Designing a nanobody against a YlxQ family protein

The target is a YlxQ family RNA-binding protein from Bacillales, possibly a single domain of it. Its sequence is: MKKQSNWESILGLAQRAGKIISGEELVVREIRRKKARLVLLAGDASENTKKKITDKAHYYKVPVVFVDNRASLGHAIGKEHRVTAAVLDEGFANKLIAILGQ

The binder is a 125-residue nanobody, which starts as: QVQLVESGGGSVQAGGSLRLSCVASGDLSRFFALGWFRQAPGKEREGVAALLNFVGKTYYADSVKGRFTVSLDNAKNTVYLQMNSLKPEDTALYYCAANKAISLSGGLLGNYDYWGQGTQVTVSA

The predicted pose of the binder on its target:
Amino acid sequence: MKKQSNWESILGLAQRAGKIISGEELVVREIRRKKARLVLLAGDASENTKKKITDKAHYYKVPVVFVDNRASLGHAIGKEHRVTAAVLDEGFANKLIAILGQ
Amino acid sequence: QVQLVESGGGSVQAGGSLRLSCVASGDLSRFFALGWFRQAPGKEREGVAALLNFVGKTYYADSVKGRFTVSLDNAKNTVYLQMNSLKPEDTALYYCAANKAISLSGGLLGNYDYWGQGTQVTVSA
Repeated sequence: MKKQSNWESILGLAQRAGKIISGEELVVREIRRKKARLVLLAGDASENTKKKITDKAHYYKVPVVFVDNRASLGHAIGKEHRVTAAVLDEGFANKLIAILGQ
Repeated sequence: QVQLVESGGGSVQAGGSLRLSCVASGDLSRFFALGWFRQAPGKEREGVAALLNFVGKTYYADSVKGRFTVSLDNAKNTVYLQMNSLKPEDTALYYCAANKAISLSGGLLGNYDYWGQGTQVTVSA
């Protein structure tokens, strides 16, 4: 409840600051460009998508966080449904990781 | 398929120390989250400690903070849990767990897909 609200608030701020991109192709691109600092992945994504994104992020040493589903991820960044997104700012990424470790 | 095998459990008196080891059949560098869980008789499994591989950040349950230390030795493909100042309430079956990601659901960085069979730790008063 409050923990979910905290991460949604941080994502909302990051989105408003222009530090979020979403969509599989864009996320993979920003991982490869070494600009992605954290990858968010919906738990209801297909197994193929989960494997593709997770393997790519692992290779480039980018942390991956699962969120419950695509509706939750989309809503947190002001959209309807999103399977994956990337945080492009280290400060926001570190805050998200700190909260999720609780 | 990745298999995790814990070792180092045993019996010890309160105040004593034990070091648990978890060896993976596959390369542990493939996992982002590495964790230790425990289950005491009649209780639910609970998270004890976790380590984020590439970031080097560690997390601990409040009940073990300051007493337990999780670490990773990539060369030996082994995750360790150093347990100091052990108390009778630390008695439990201890599990090593790993995942390629962290999750919002579940304790100590979420749900883990890979689990060991556990090693027993018994702390007598």

The target site comprises a strand from Val64 to Val67, its adjoining loops, and helical surfaces around Trp7, His58 and Leu100. Numbering is sequential along each chain and follows no antibody scheme. All structures and binding changes here come from a computer model's assessment of predicted interfaces, not from measurement.

Each mutant is built on and compared with the parent sequence, the best design so far. Substitutions are always in the binder, whose binding loops are CDR1, CDR2 and CDR3. The starting design has no reliably predicted position on the target, so its contacts are unknown.

1. Q: What happens with R30N in CDR1 and A101Y in CDR3, where neither old residue has known contacts? A: The mutant ranks about level with the parent sequence, which stays. Removing a positive charge and adding an aromatic ring leave the binder's position uncertain.

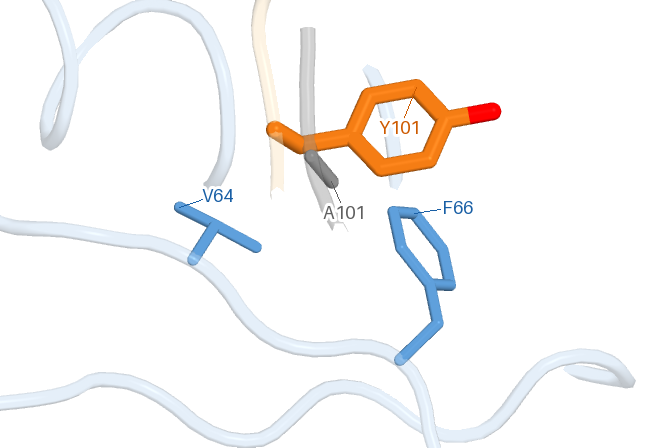
A101Y is shown with target Val64 and Phe66, with the old side chain gray, the new one orange and target residues blue. Dashes in these pictures mark polar contacts in a single prediction; only those that persist from model to model count as bonds in the text.

2. Q: How do R30Q and F32I fare, both at CDR1 positions without established partners? A: Predicted affinity decreases, and the pair is dropped. A charge and a ring disappear together, and without a dependable complex neither loss can be singled out.

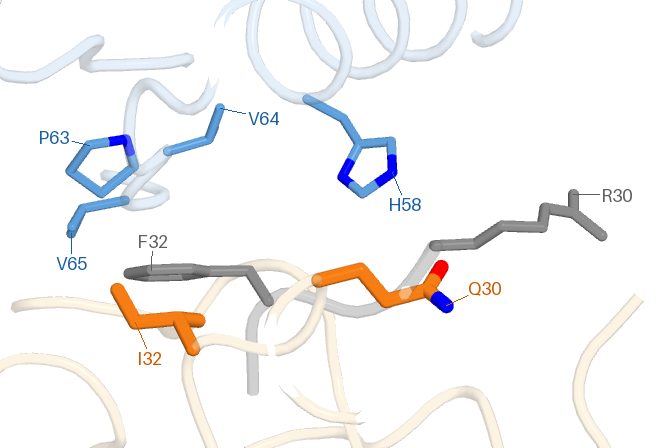
F32I and R30Q are shown with target His58, Pro63, Val64 and Val65.

3. Q: What follows from F54M in CDR2 and S103R in CDR3, whose original contacts are unknown? A: The pair is computed to be unfavorable and is discarded. Flexible methionine and long, charged arginine yield no settled interface that could explain why.

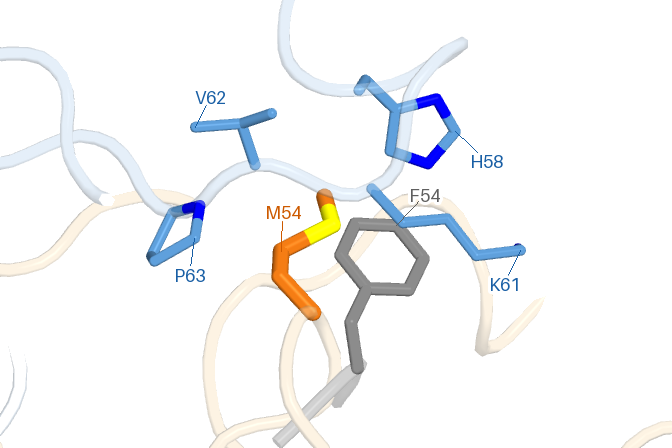
F54M is shown with target His58, Lys61, Val62 and Pro63.

4. Q: What about F32Y in CDR1 with S105G in CDR3, again with no known contacts? A: The predicted effect is negative, so the parent sequence stays. One position gains a hydroxyl and the other loses its side chain, but docking remains unresolved.

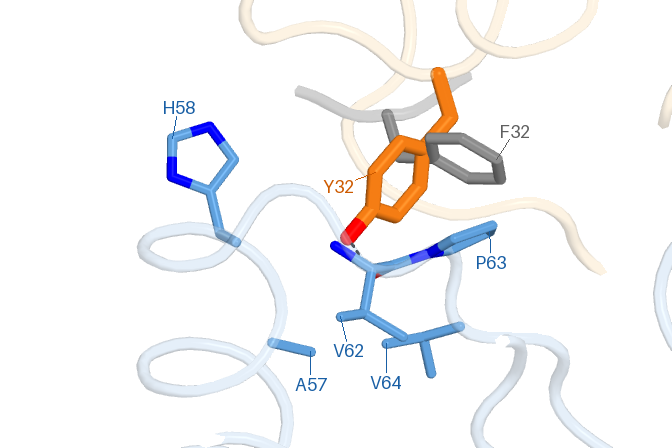
F32Y is shown with target Ala57, His58, Val62, Pro63 and Val64.

5. Q: How does the binder respond to S29T in CDR1 and A101P in CDR3, where no partners are established? A: This mutant ranks lower and is set aside. Both substitutions restrict the backbone, which might hinder the loops, though no reliable structure supports that inference.

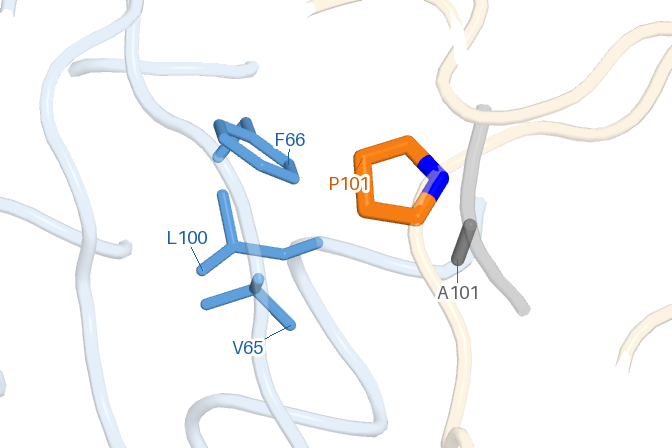
A101P is shown with target Val65, Phe66 and Leu100, the old binder overlaid on the new pose.

6. Q: What does A101N do alone, replacing a CDR3 alanine of unknown contacts? A: Predicted affinity decreases, and alanine stays. The binder's placement is still doubtful, but a polar amide appears to suit this position less than a methyl group.

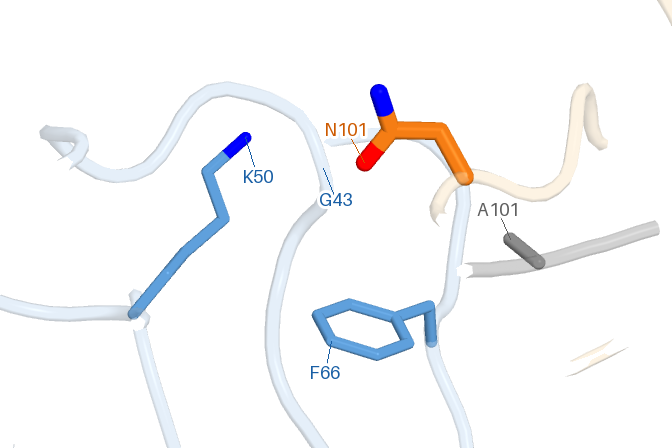
A101N is shown with target Gly43, Lys50 and Phe66, the old binder overlaid on the new pose.

7. Q: What comes of L109T, at a CDR3 leucine with no identified partner? A: It is computed to be unfavorable and is not kept. No trustworthy interface emerges, so a need for hydrophobic bulk here is only a possibility.

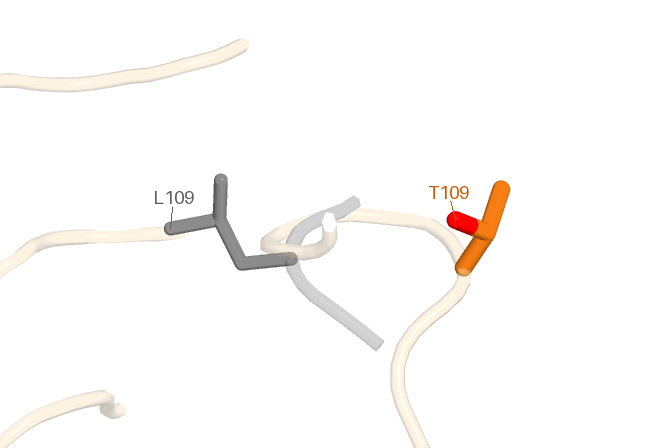
L109T is shown with the old binder overlaid on the new pose and no target residue close enough to draw.

8. Q: How does F32Y in CDR1 fare with Y59H in CDR2, both lacking known contacts? A: The predicted effect is neutral, and the parent sequence stays. The complex remains uncertain. F32Y also appears in mutant 4, but its different companions prevent a verdict on tyrosine itself.

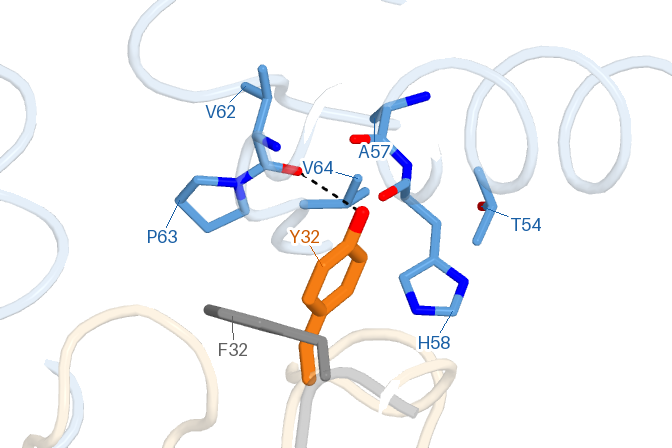
F32Y is shown with target Thr54, Ala57, His58, Val62, Pro63 and Val64.

9. Q: What happens with S29P in CDR1 and L104Y in CDR3, whose old contacts are undefined? A: The mutant ranks lower and is dropped. It combines a stiffer backbone with a larger side chain, and no credible docking shows which matters.

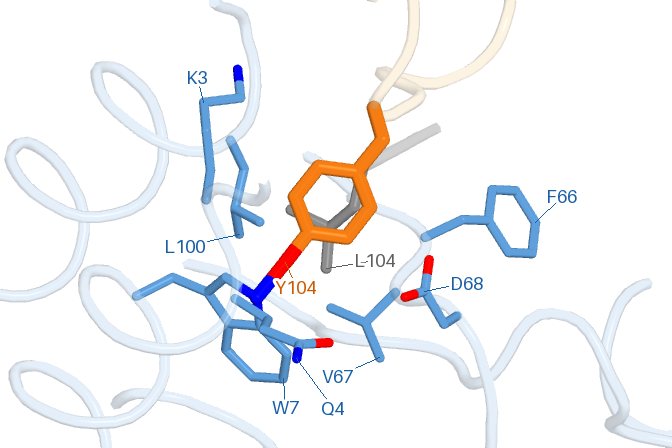
L104Y is shown with target Lys3, Gln4, Trp7, Phe66, Val67, Asp68 and Leu100.

10. Q: What do I102F and S105L do, at two CDR3 positions without assigned partners? A: The predicted effect is negative, and neither is retained. Adding hydrophobic bulk at these positions does not settle the binder on the target.

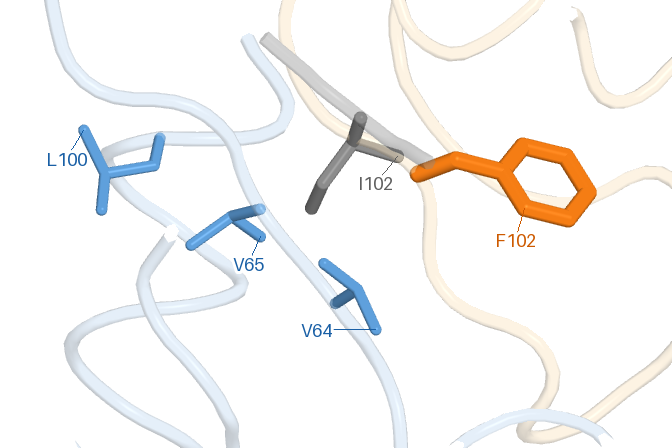
I102F is shown with target Val64, Val65 and Leu100.

11. Q: How does L52R fare, replacing a CDR2 leucine whose contacts are unknown? A: Predicted affinity decreases, so leucine stays. A charge may be unwelcome in place of this nonpolar side chain, although the binding geometry is too uncertain to tell.

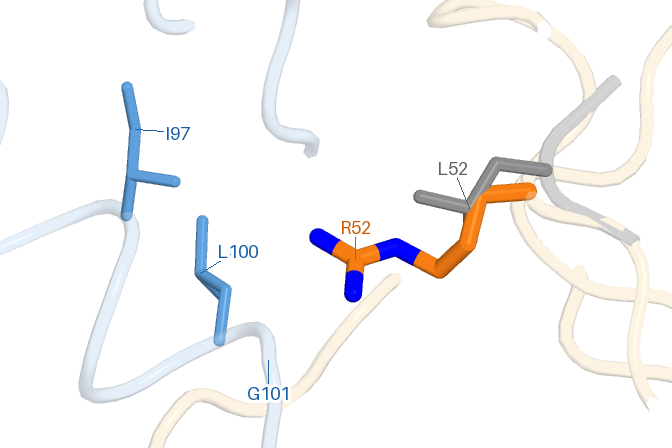
L52R is shown with target Ile97, Leu100 and Gly101, the old binder overlaid on the new pose.

12. Q: What follows from R30G, which removes a CDR1 side chain with no established contacts? A: The mutant ranks far higher and becomes the parent sequence. The binder now has a defined position, with the backbone of its Gly30 hydrogen-bonding to target His58. Glycine's flexibility may help CDR1 reach this arrangement, as the asparagine and glutamine mutants do not.

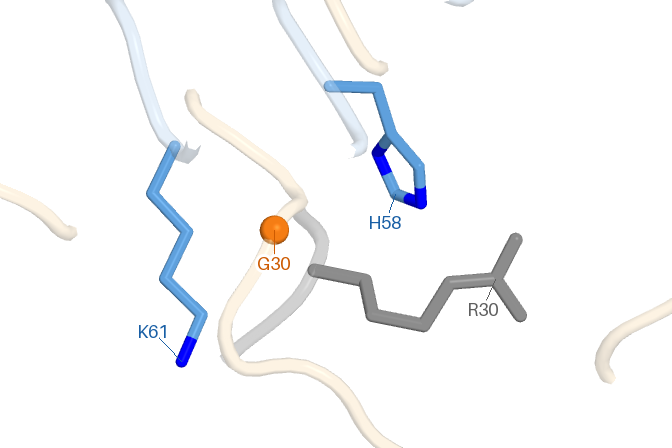
R30G is shown with target His58 and Lys61, the old binder overlaid on the new pose.

13. Q: What about G30R with L109F, when binder Gly30 bonds through its backbone to target His58 and binder Leu109 grazes target Gly101? A: Predicted affinity increases, and both are carried forward. The restored Arg30 keeps the backbone bond, while Phe109 has no lasting target contact. Binder Phe32 moves from target Val64 to Leu100, and binder Phe54 meets target His58 and Val62. Binder Phe31 leaves target His58, and binder Lys57 loses its bond to the backbone of target Ala98. This mutant differs from the start only by L109F, so that substitution suffices for a defined interface and glycine is not required. The ring presumably acts indirectly, perhaps by shaping CDR3.

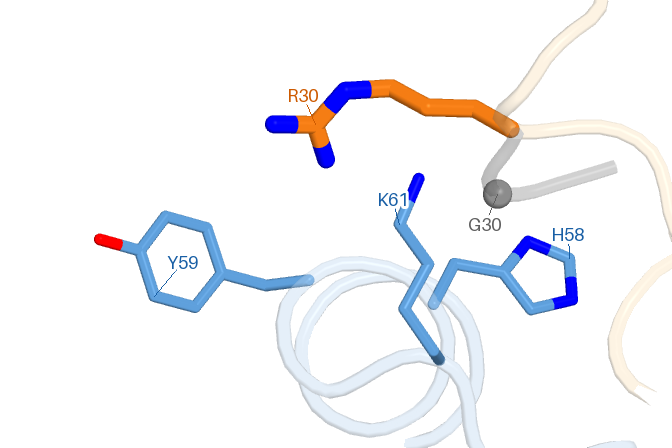
G30R is shown with target His58, Tyr59 and Lys61.

14. Q: What does A101G do, where the binder's alanine rests against target Val64 and Phe66? A: It is computed to be favorable and joins the parent sequence. Glycine only brushes those residues. Binder Arg30 now lies against target His58 and Lys61 and hydrogen-bonds to the backbone of target Tyr59, while binder Phe54 and Lys100 lose contacts with target His58. A smaller, more flexible residue may let CDR3 settle along the target strand, consistent with the lack of gain in mutants bearing tyrosine, proline or asparagine here.

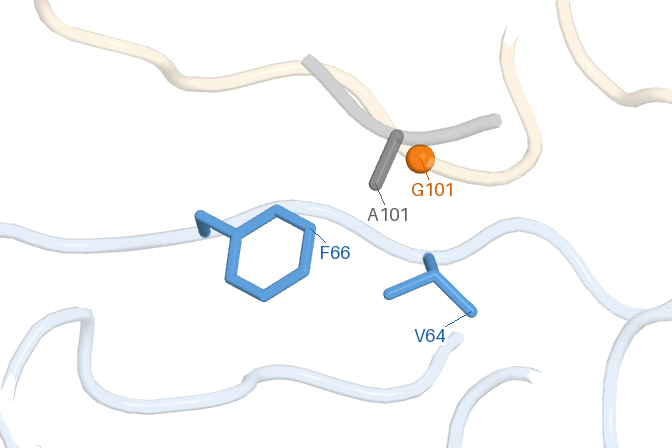
A101G is shown with target Val64 and Phe66.

15. Q: What comes of L52V, when binder Leu52 lightly contacts target Ile97 and Leu100? A: Predicted affinity decreases sharply, and leucine stays. Valine just reaches target Ile97 and misses Leu100, while binder Phe32 gains target Val65. These small changes hardly explain the size of the effect. Since arginine also fares poorly, leucine's length and nonpolar character may together support the surrounding loops.

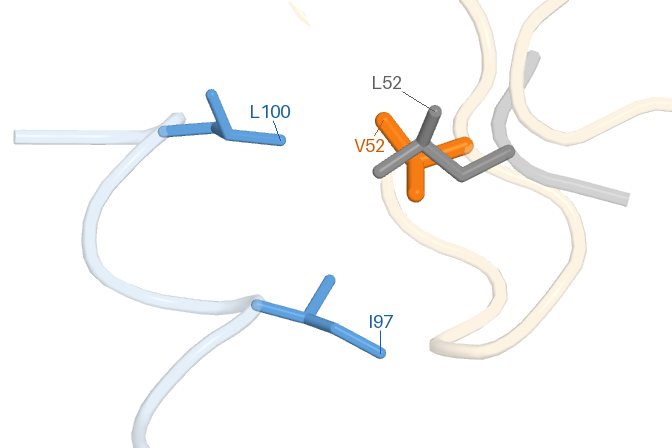
L52V is shown with target Ile97 and Leu100.

16. Q: How do R30K and V55L fare, when binder Arg30 engages target His58, Tyr59 and Lys61, and binder Val55 in CDR2 sits against target Ile97? A: The predicted effect is strongly negative, and both are dropped. Lysine keeps only the backbone bond to target His58, while leucine touches target Pro63 as well as Ile97. Binder Phe54 and Lys100 regain target His58, but binder Phe31 loses it and binder Phe32 loses target Leu100. Lysine may be a poor stand-in for arginine's flat, hydrogen-bonding tip, or leucine may crowd the interface; the pair leaves this open.

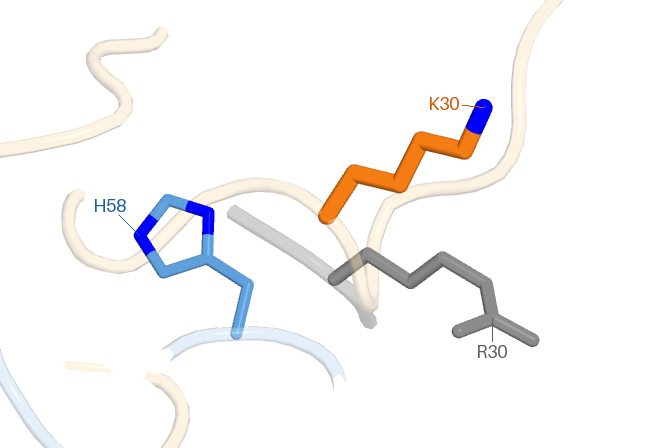
R30K is shown with target His58, the old binder overlaid on the new pose.

17. Q: What happens with F32W and S103T, when binder Phe32 nestles among target Pro63, Val64, Ile97 and Leu100, and binder Ser103 skims target Phe66 and Leu100? A: The mutant ranks far lower and is discarded. The binder shifts, putting tryptophan against target Val64 and Phe66, while threonine touches target Phe66 and hydrogen-bonds to Asp68. Binder Leu52, Phe54 and Leu104 gain target Leu100, His58 and Leu96, respectively, but binder Arg30 loses its hold on target His58 and Tyr59. The larger ring may not fit phenylalanine's niche, though threonine could contribute too.

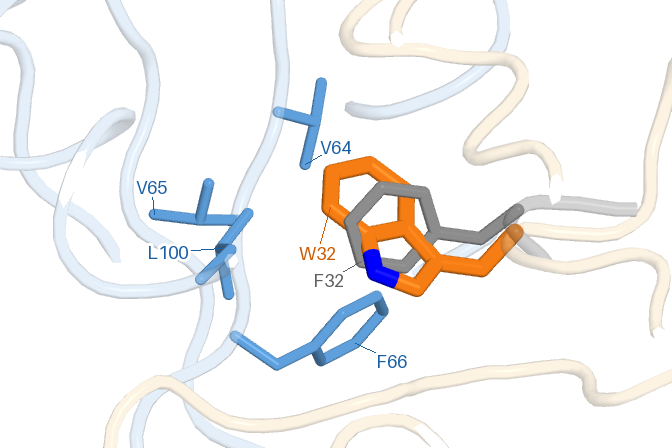
F32W is shown with target Val64, Val65, Phe66 and Leu100, the old binder overlaid on the new pose.

18. Q: What do N99T and G110S do, at CDR3 positions with no persistent target contacts? A: The pair is computed to be favorable and is kept. Neither new residue steadily touches the target, but binder Asn111 now rests on target Phe66. The substitutions may adjust the loop's shape, although their separate contributions are unknown.

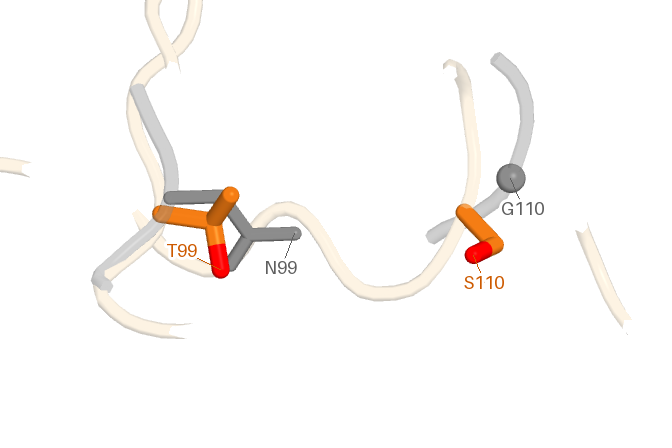
N99T and G110S are shown with no target residue close enough to draw.

The best design overall is mutant 18, which carries N99T, A101G, L109F and G110S, all in CDR3. It ranks far higher than the start and has a confidently predicted interface. Its sequence is: QVQLVESGGGSVQAGGSLRLSCVASGDLSRFFALGWFRQAPGKEREGVAALLNFVGKTYYADSVKGRFTVSLDNAKNTVYLQMNSLKPEDTALYYCAATKGISLSGGLFSNYDYWGQGTQVTVSA

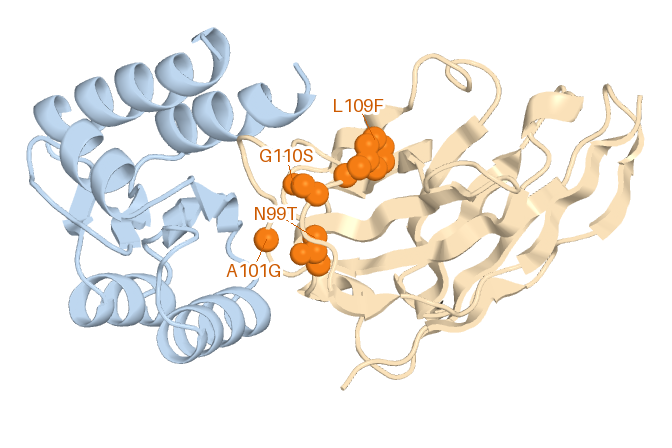
The final complex is shown with the target pale blue, the binder pale orange and side chains that differ from the start as orange spheres.

For this target, the predictions favor a CDR3 that pairs with the exposed strand and brings hydrophobic side chains alongside it. Binder Ile102 forms backbone hydrogen bonds with target Val64 and Phe66 and touches Leu100. Binder Leu104 also bonds to the Phe66 backbone, with its side chain among target Trp7, Val65, Ile99 and Leu100. Further nonpolar cover comes from binder Phe32 on target Pro63, Val64 and Leu100, binder Phe54 on target Lys61 to Pro63, and binder Val55 on target Ile97. Binder Leu108 and Tyr59 cover target Gly101.

Polar partners line the edges. Binder Arg30 engages target His58, Lys61 and the Tyr59 backbone, with binder Phe31 also against His58. Binder Lys100 forms a salt bridge with target Asp55, while the hydroxyl-bearing binder Ser29 and Ser105 hydrogen-bond to target Lys61 and Asp68, respectively. Most of these roles are read from the final model and are not tested singly.

The predictions also favor binder residues with little direct contact: leucine at 52, glycine at 101, phenylalanine at 109, and Thr99 together with Ser110. They argue against shortening or charging position 52, placing asparagine at 101 or threonine at 109, and using the pairs R30K with V55L or F32W with S103T. Even conservative substitutions can carry a large predicted cost here, and a new contact is no guarantee of a higher rank.